An isoleucine on a strand of the target, flanked by a leucine and a serine, offers a binder both a greasy side chain and a backbone available for hydrogen bonds. The target is the FAD-binding FR-type domain of NADH-cytochrome b5 reductase 1 from Lodderomyces elongisporus, and the binder is a nanobody.

Target sequence: DKFQKFPLISKTQVSHNSAIYRFGLPNPTDTLNLPIGQHISIGTIIDGKEVVRSYTPISLGDQQGHFDLLIKTYENGNISRHVAEKQVGDFVEIRGPKGFFTYT

Starting nanobody: QVQLVESGGGLVQAGGSLRLSCAASRRITYRDIIAWFRQAPGKEREFVAKIIIRSDTATYGDSVKGRFTISRDKGKNTVYLQMDSLKPEDTAVYYCAARDLFDRRLGESAYEYWGQGTQVTVSS

Modelled complex:
């Protein structure tokens, strides 16, 4: 249940405050092992304390090489602002259920 | 384990254009980020543009946005920097650099491979 780092490889704006964030997996054939109905969580440290928020990927289970999150950015949303400030090539810390992805 | 060779630099009048090329010694892959940096005399090296190969996504430094375009030919080991509306302030040595998408280091320290650079001089 540890946070792992995934690189942001693209951001596609879909409204004034919402975007699809695409995160890369190391190999083009990699997939997430995320059962239907389960979610992943983005986390960061704010003022020395862990802040976490859960998201359900909009990419589906056989998608290879990446996964996508649709995120609406709120002025008061710690995680949504944290992600919105990332540039492509930056890493985001993400966790899921045990075994959802294993770096090799 | 990639060698990078820049070309296309030279002298150009303000308002003119140049196209720089960065040739890689081996195939550019889905793991690569290729970037251009520049360094003027007496200044620190600054980020110009990058392209994430896996997604073909480009990002630009504020000082060149709207004037420079980074691109690649799929199937070739070459990345280009098209520089339009050149200003004397663009005078610098331009470097091509490469990094692994999964390198966790920040900023330019993540770029493991660098070319020797090509001089661009923009006259008034």
């Amino acid at each position: 249940d540890k946070f792992q780092k995934f690189p942001l490889i693209s951001k596609t704006q879909v409204s004034h405050n919402s975007a699809i964030y695409r995160f890369g997996l190391p190999n083009p054939t990699d997939t997430l092992n995320l059962p239907i109905g389960q979610h992943i969580s983005i986390g960061t440290i704010i003022d020395g304390k862990e802040v976490v928020r859960s998201y359900t990927p909009i990419s589906l289970g056989d998608q290879q090489g990446h996964f996508d999150l649709l995120i609406k950015t709120y002025e008061n949303g710690n995680i949504s602002r944290h992600v919105a400030e990332k540039q492509v090539g930056d890493f985001v810390e993400i966790r899921g259920p045990k075994g959802f992805f294993t770096y090799t | 384990q990639v060698q990078l060779v820049e070309s296309g630099g030279g002298l150009v009048q303000a308002g003119g254009s140049l196209r720089l090329s960065c040739a890689a010694s081996r195939r550019i892959t889905y793991r690569d980020i290729i970037a251009w940096f520049r360094q003027a005399p007496g200044k620190e090296r600054e980020f110009v543009a990058k392209i994430i190969i896996r997604s073909d996504t480009a990002t630009y430094g504020d000082s060149v946005k709207g004037r420079f375009t980074i691109s690649r030919d799929k199937g070739k080991n070459t990345v280009y920097l098209q520089m339009d509306s050149l200003k004397p302030e663009d005078t610098a040595v331009y470097y091509c650099a490469a990094r692994d998408l999964f390198d966790r280091r920040l900023g330019e320290s993540a770029y493991e491979y660098w070319g020797q650079g090509t001089q661009v001089t923009v006259s008034s």

That isoleucine is the target's Ile9. Numbering runs sequentially along each chain, without an antibody scheme. All structures and changes in binding here are computed by a model, not measured. Each variant is compared with the parent sequence, the best design so far. Replacements are always in the nanobody.

## Variant 1

Nanobody Tyr30 in CDR1 rests on target Pro28, Ile52 in CDR2 on Ile9 and Val88, and Glu112 in CDR3 has no stable contact. What do Y30R, I52L and E112K do together?

Prediction: The variant comes out ahead and becomes the parent sequence. Leu52 additionally reaches Gly89, while Arg30 and Lys112 hold no lasting contact, and nanobody residues 50, 54 and 55 each lose an interaction. Leucine may fit better, but no replacement can be credited alone.

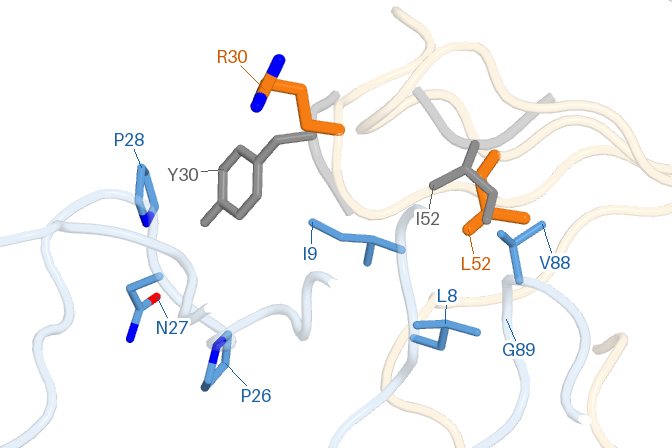
I52L and Y30R near target Ile9, Pro28 and Val88, with old side chains gray, new ones orange and target residues blue. Each close-up shows one of several predicted models, with close polar atoms joined by dashes; the text goes by what most predictions agree on, which may be fewer bonds.

## Variant 2

Leu101 in CDR3 lies against target Pro7 and Ile9. How does L101A fare?

Prediction: It falls far behind, with no reliable binding pose. Alanine is probably too short to cover this hydrophobic patch.

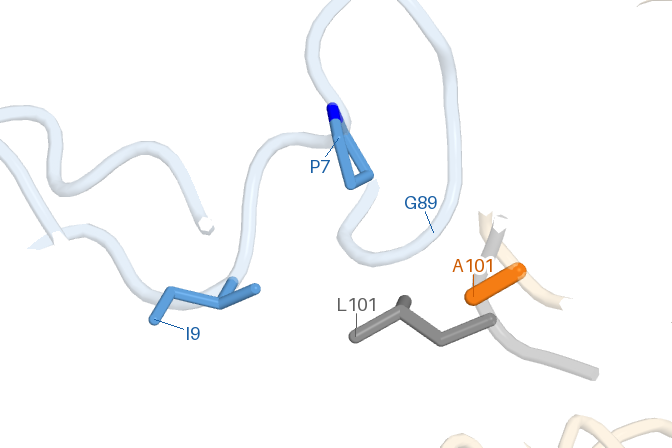
L101A beside target Pro7 and Ile9.

## Variant 3

Leu52 covers target Ile9, Val88 and Gly89, and the nanobody's Asp103 in CDR3 grazes Phe91. What follows from L52D with D103P?

Prediction: This pair comes out far behind, and the model cannot place it confidently. A charge against nonpolar residues could be responsible, as could proline constraining CDR3.

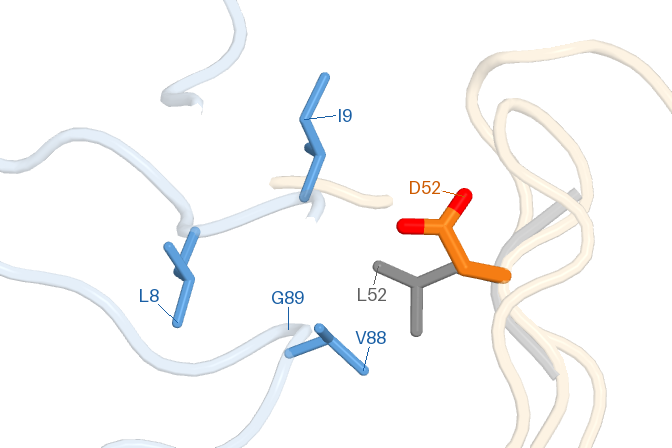
L52D near target Ile9 and Val88, overlaid on the parent pose.

## Variant 4

What if L101E puts an acid where leucine meets target Pro7 and Ile9?

Prediction: The variant trails by a wide margin, without a dependable pose. Glutamate has length, but burying its charge there is likely costly.

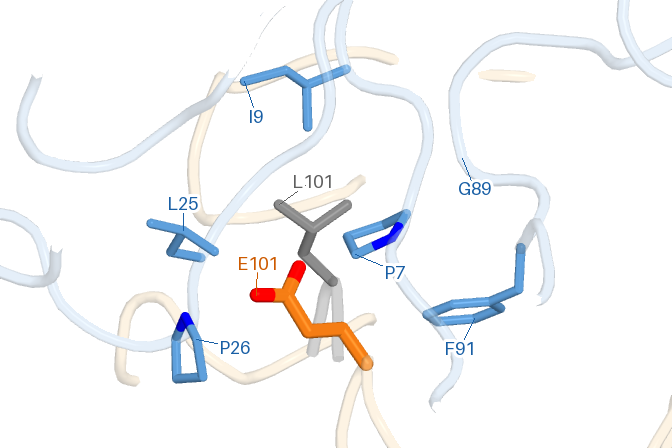
L101E among target Pro7, Ile9 and Phe91.

## Variant 5

Ile33 in CDR1 just brushes target Gly89, while Leu101 sits on Pro7 and Ile9. How do I33M and L101V compare?

Prediction: They come out behind. Met33 reaches Val88 and nanobody Lys50 gains a hydrogen bond to Gln87, but Leu52 leaves Gly89, and Val101 only skims Pro7, Gly89 and Phe91. Valine's shorter reach plausibly outweighs the gains.

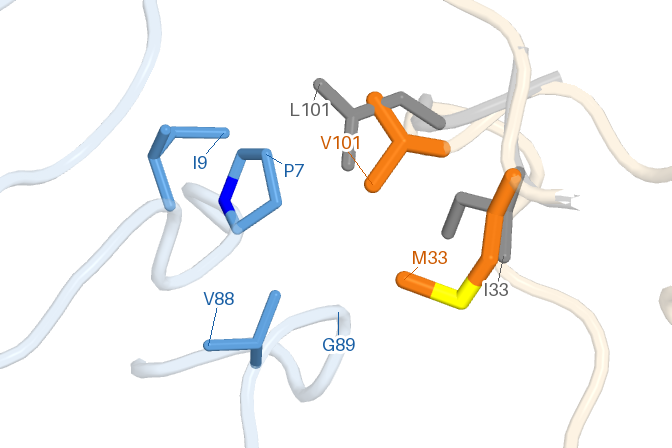
L101V and I33M near target Pro7, Ile9 and Val88.

## Variant 6

Arg31 in CDR1 and Lys50 in CDR2 hydrogen-bond to the backbones of target Pro26 and Val88, respectively. Phe102 in CDR3 nestles among target Pro7, Gly24, Leu25, Pro26 and Tyr103. What happens with R31F, K50D and F102T?

Prediction: The trio lands far behind, with no trustworthy pose. Two donor side chains and a well-packed ring vanish together, so the cause cannot be singled out.

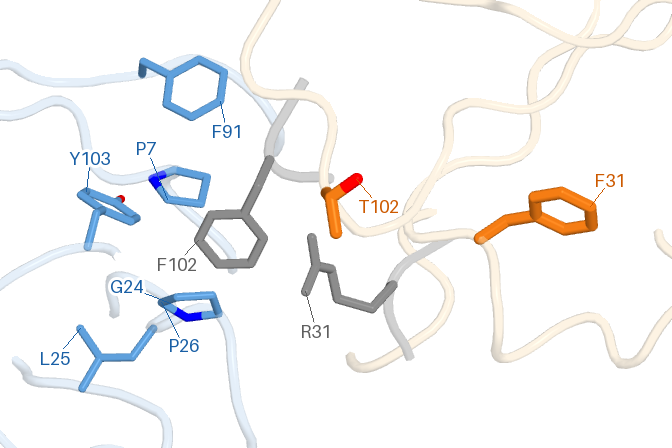
F102T and R31F near target Pro26 and Tyr103, overlaid on the parent pose.

## Variant 7

Near Phe102 and its five target neighbours, Arg104 in CDR3 lies along target Lys5 and Phe91. What is the effect of F102V with R104M?

Prediction: This variant comes out far behind, its placement uncertain. Valine probably cannot fill the ring's space, though methionine may contribute.

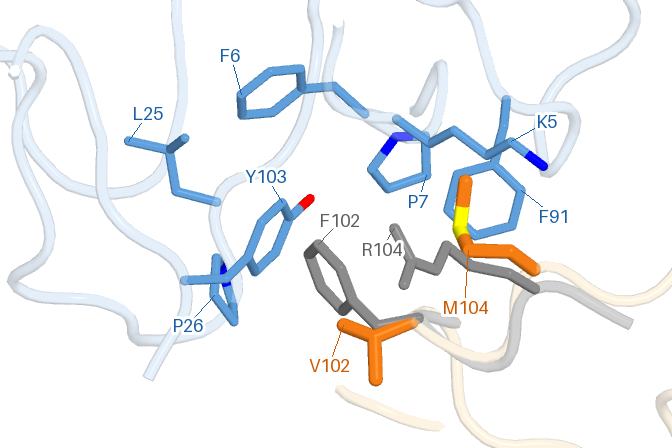
F102V and R104M near target Lys5, Pro7 and Phe91, overlaid on the parent pose.

## Variant 8

Ser55 in CDR2 hydrogen-bonds to the target's Ile9 backbone, Arg31 bonds to that of Pro26, and Phe102 occupies its pocket. Where do R31M, S55W and F102L leave the design?

Prediction: They leave it far behind, lacking a convincing pose. Tryptophan may crowd the strand, but either accompanying replacement could also matter.

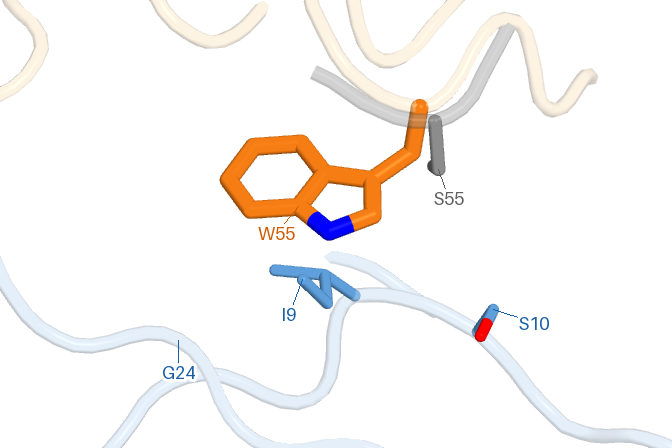
S55W near target Ile9 and Ser10, overlaid on the parent pose.

## Variant 9

Arg31 bonds to the target's Pro26 backbone. What does R31Y do alone?

Prediction: It drops far behind, and no pose is assured. Tyrosine can donate a hydrogen bond, but its rigid ring may not fit against this loop.

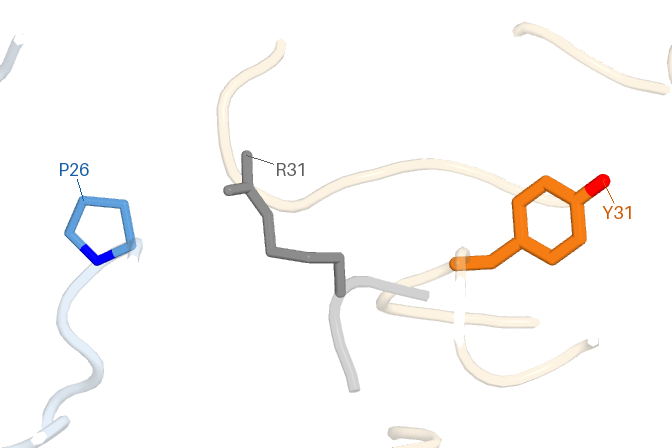
R31Y beside target Pro26, overlaid on the parent pose.

## Variant 10

Thr59 in CDR2 touches target Gln87, and Leu101 covers Pro7 and Ile9. How does T59I with L101R turn out?

Prediction: The combination finishes far behind, with no credible pose. Arginine is the likelier cause, since this patch also disfavors glutamate.

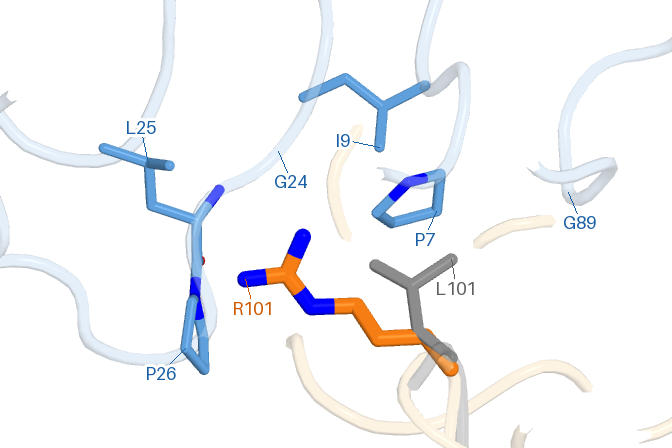
L101R near target Pro7 and Ile9, overlaid on the parent pose.

## Variant 11

Arg31 bonds to target Pro26, and Thr57 in CDR2 leans on Val88. What comes of R31N and T57S?

Prediction: The variant comes out ahead, and both replacements enter the parent sequence. Asn31 preserves the Pro26 bond, and Ser57 adds a bond to the Ile9 backbone while still touching Val88. Lys50 gains a bond to Gln87, and Leu52 loses Gly89. Compact polar groups may approach the backbone more easily, though neither replacement is tested alone.

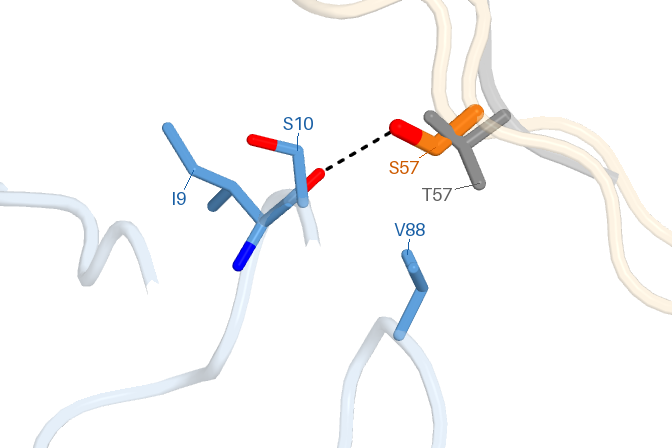
T57S beside target Ile9, Ser10 and Val88.

## Variant 12

Arg54 in CDR2 packs against target Ile9 and bonds to the Leu25 and Gly65 backbones. Arg99 in CDR3 grazes Gly89 and Phe91. What do R54D and R99Q bring?

Prediction: The pair comes out far behind. Asp54 hardly meets Ile9, Gln99 has no stable contact, and Lys50 loses Gln87, although nanobody Arg30 now bonds to the Leu25, Pro26 and Gly65 backbones. Poorer coverage of Ile9 is one possible reason.

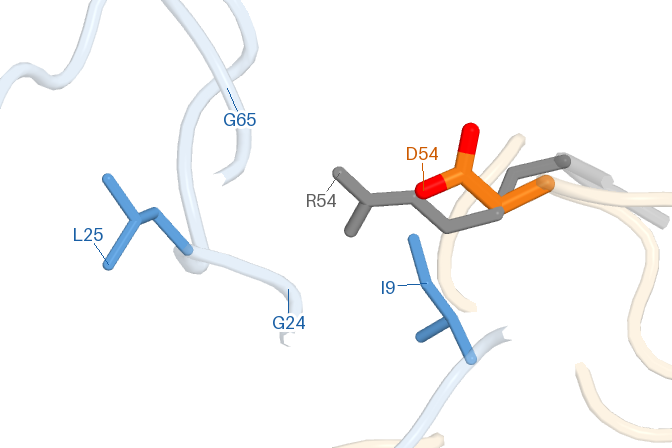
R54D near target Ile9, Leu25 and Gly65.

## Variant 13

With Arg54 again on target Ile9 and bonded to Leu25 and Gly65, what does R54I do?

Prediction: It moves ahead and becomes the parent sequence. Ile54 stays against Ile9, Arg30 makes the same three backbone bonds as in the previous variant, and Lys50 again loses Gln87. The labor appears to be divided, with Arg30 supplying hydrogen bonds and isoleucine the nonpolar contact that aspartate lacks.

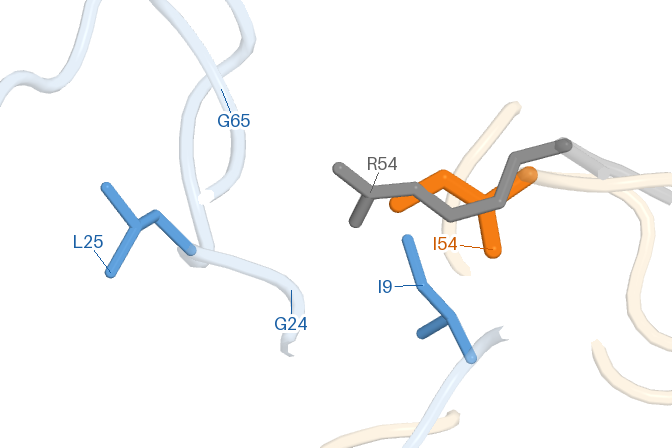
R54I near target Ile9, Leu25 and Gly65.

## Variant 14

Lys50 bonds to the target's Val88 backbone. What is the result of K50R?

Prediction: Despite keeping the charge, it comes out far behind. The nanobody adopts another pose, with Arg50 just brushing target Leu60. Arginine's broader tip may not fit where lysine's amine does.

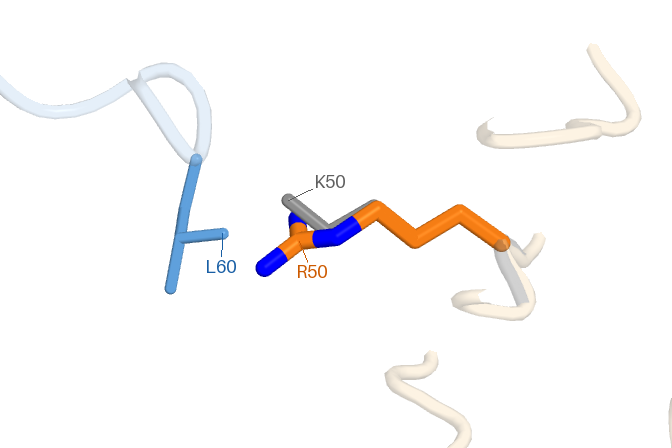
K50R near target Leu60, with the parent nanobody overlaid on the new pose.

## Variant 15

Thr59 rests against target Gln87. How does T59I fare by itself?

Prediction: It comes out about level, so the parent sequence stays. Ile59 touches both Gln87 and Val88 without evident benefit. This tolerance further implicates L101R in variant 10.

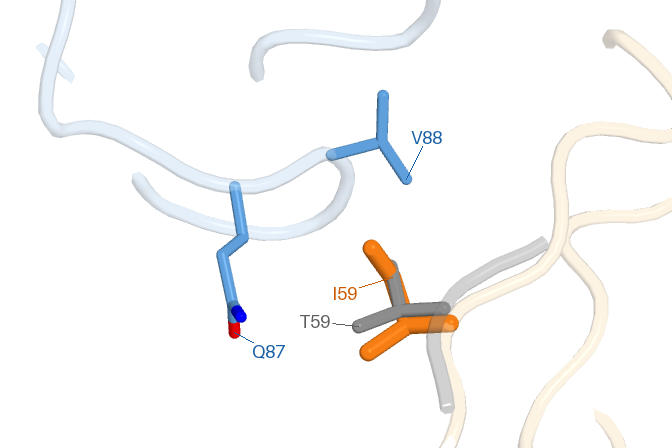
T59I beside target Gln87 and Val88.

## Variant 16

Leu52 contacts target Ile9, Val88 and Gly89, and Phe102 sits between Pro7 and the Leu25–Pro26 loop. What happens under L52V and F102A?

Prediction: The variant ends far behind, with no secure pose. Both side chains shrink, probably leaving gaps in the hydrophobic interface.

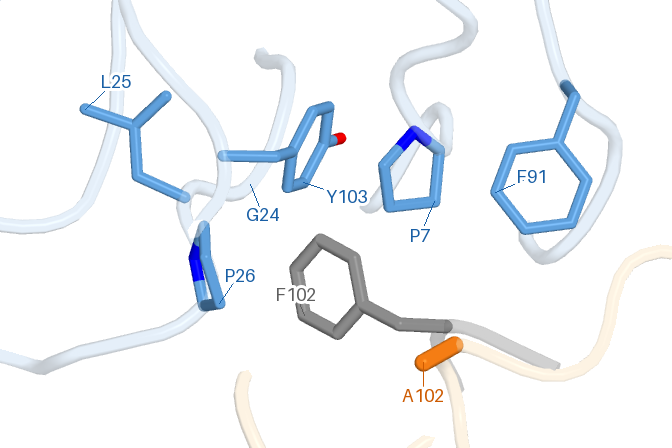
F102A near target Pro7, Pro26 and Tyr103, overlaid on the parent pose.

## Variant 17

Ser57 bonds to the target's Ile9 backbone and touches Val88, while Arg104 lies on Lys5 and Phe91. What changes with S57A and R104Q?

Prediction: The variant roughly ties with the parent sequence and is not retained. Ala57 keeps Val88 but loses the bond, and Gln104 keeps both contacts. Neither the hydroxyl nor the charge seems essential, unless the effects cancel.

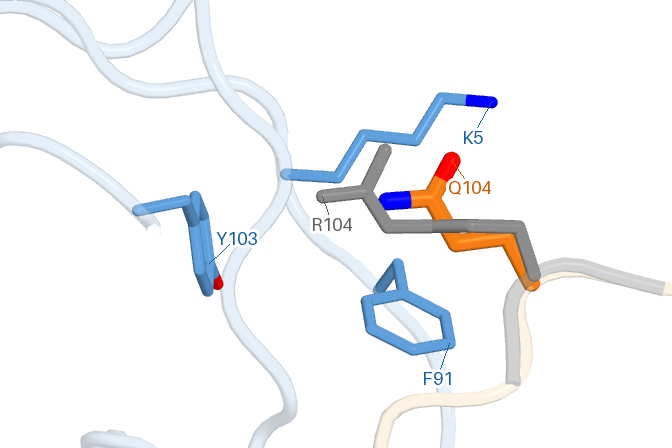
R104Q beside target Lys5 and Phe91.

## Variant 18

Leu52 spans target Ile9, Val88 and Gly89, and Ser55 both touches Ile9 and bonds to its backbone. How do L52Y and S55G perform?

Prediction: They come out far behind, and the pose is unresolved. Tyrosine may be too bulky, while glycine removes a hydroxyl and may loosen CDR2.

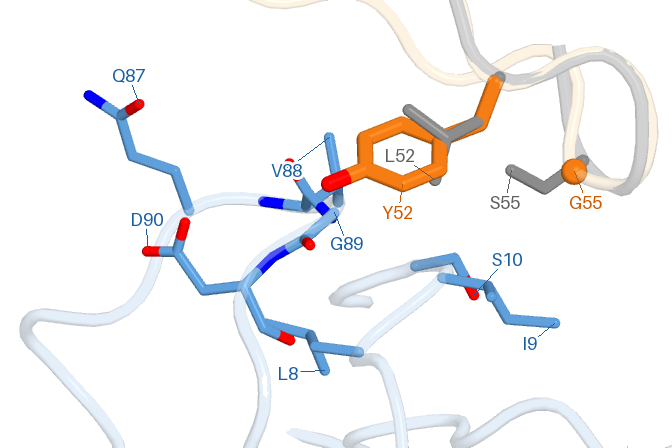
L52Y and S55G near target Ile9 and Val88, overlaid on the parent pose.

## What the target wants

The best design is variant 13, carrying Y30R, R31N, I52L, R54I, T57S and E112K. It comes out far ahead of the start in the prediction, with a confidently modelled interface.

Final nanobody: QVQLVESGGGLVQAGGSLRLSCAASRRITRNDIIAWFRQAPGKEREFVAKILIISDSATYGDSVKGRFTISRDKGKNTVYLQMDSLKPEDTAVYYCAARDLFDRRLGESAYKYWGQGTQVTVSS

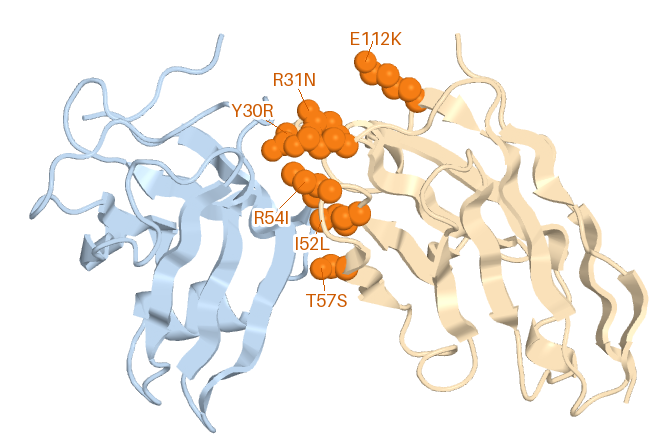
The final complex, with the target pale blue, the nanobody pale orange and side chains differing from the start as orange spheres.

The predictions favor hydrophobic cover for the target's Pro7, Ile9 and Val88, supplied by nanobody Leu52, Ile54 and Leu101. They also favor Phe102 among target Pro7, Gly24, Leu25, Pro26 and Tyr103, although it is only ever replaced alongside other residues.

Around this core, they favor hydrogen bonds to the target's backbone: Arg30 and Asn31 at the Leu25–Pro26 loop, Lys50 at Val88, and small polar Ser55 at Ile9. Nanobody positions 57, 59 and 104 appear more forgiving.

The clearest things to avoid are a shortened or charged side chain at nanobody position 101, tyrosine at 31 and arginine at 50. Combined replacements also caution against shrinking Phe102, placing acids at 52 or 54, and adding large rings at 52 or 55.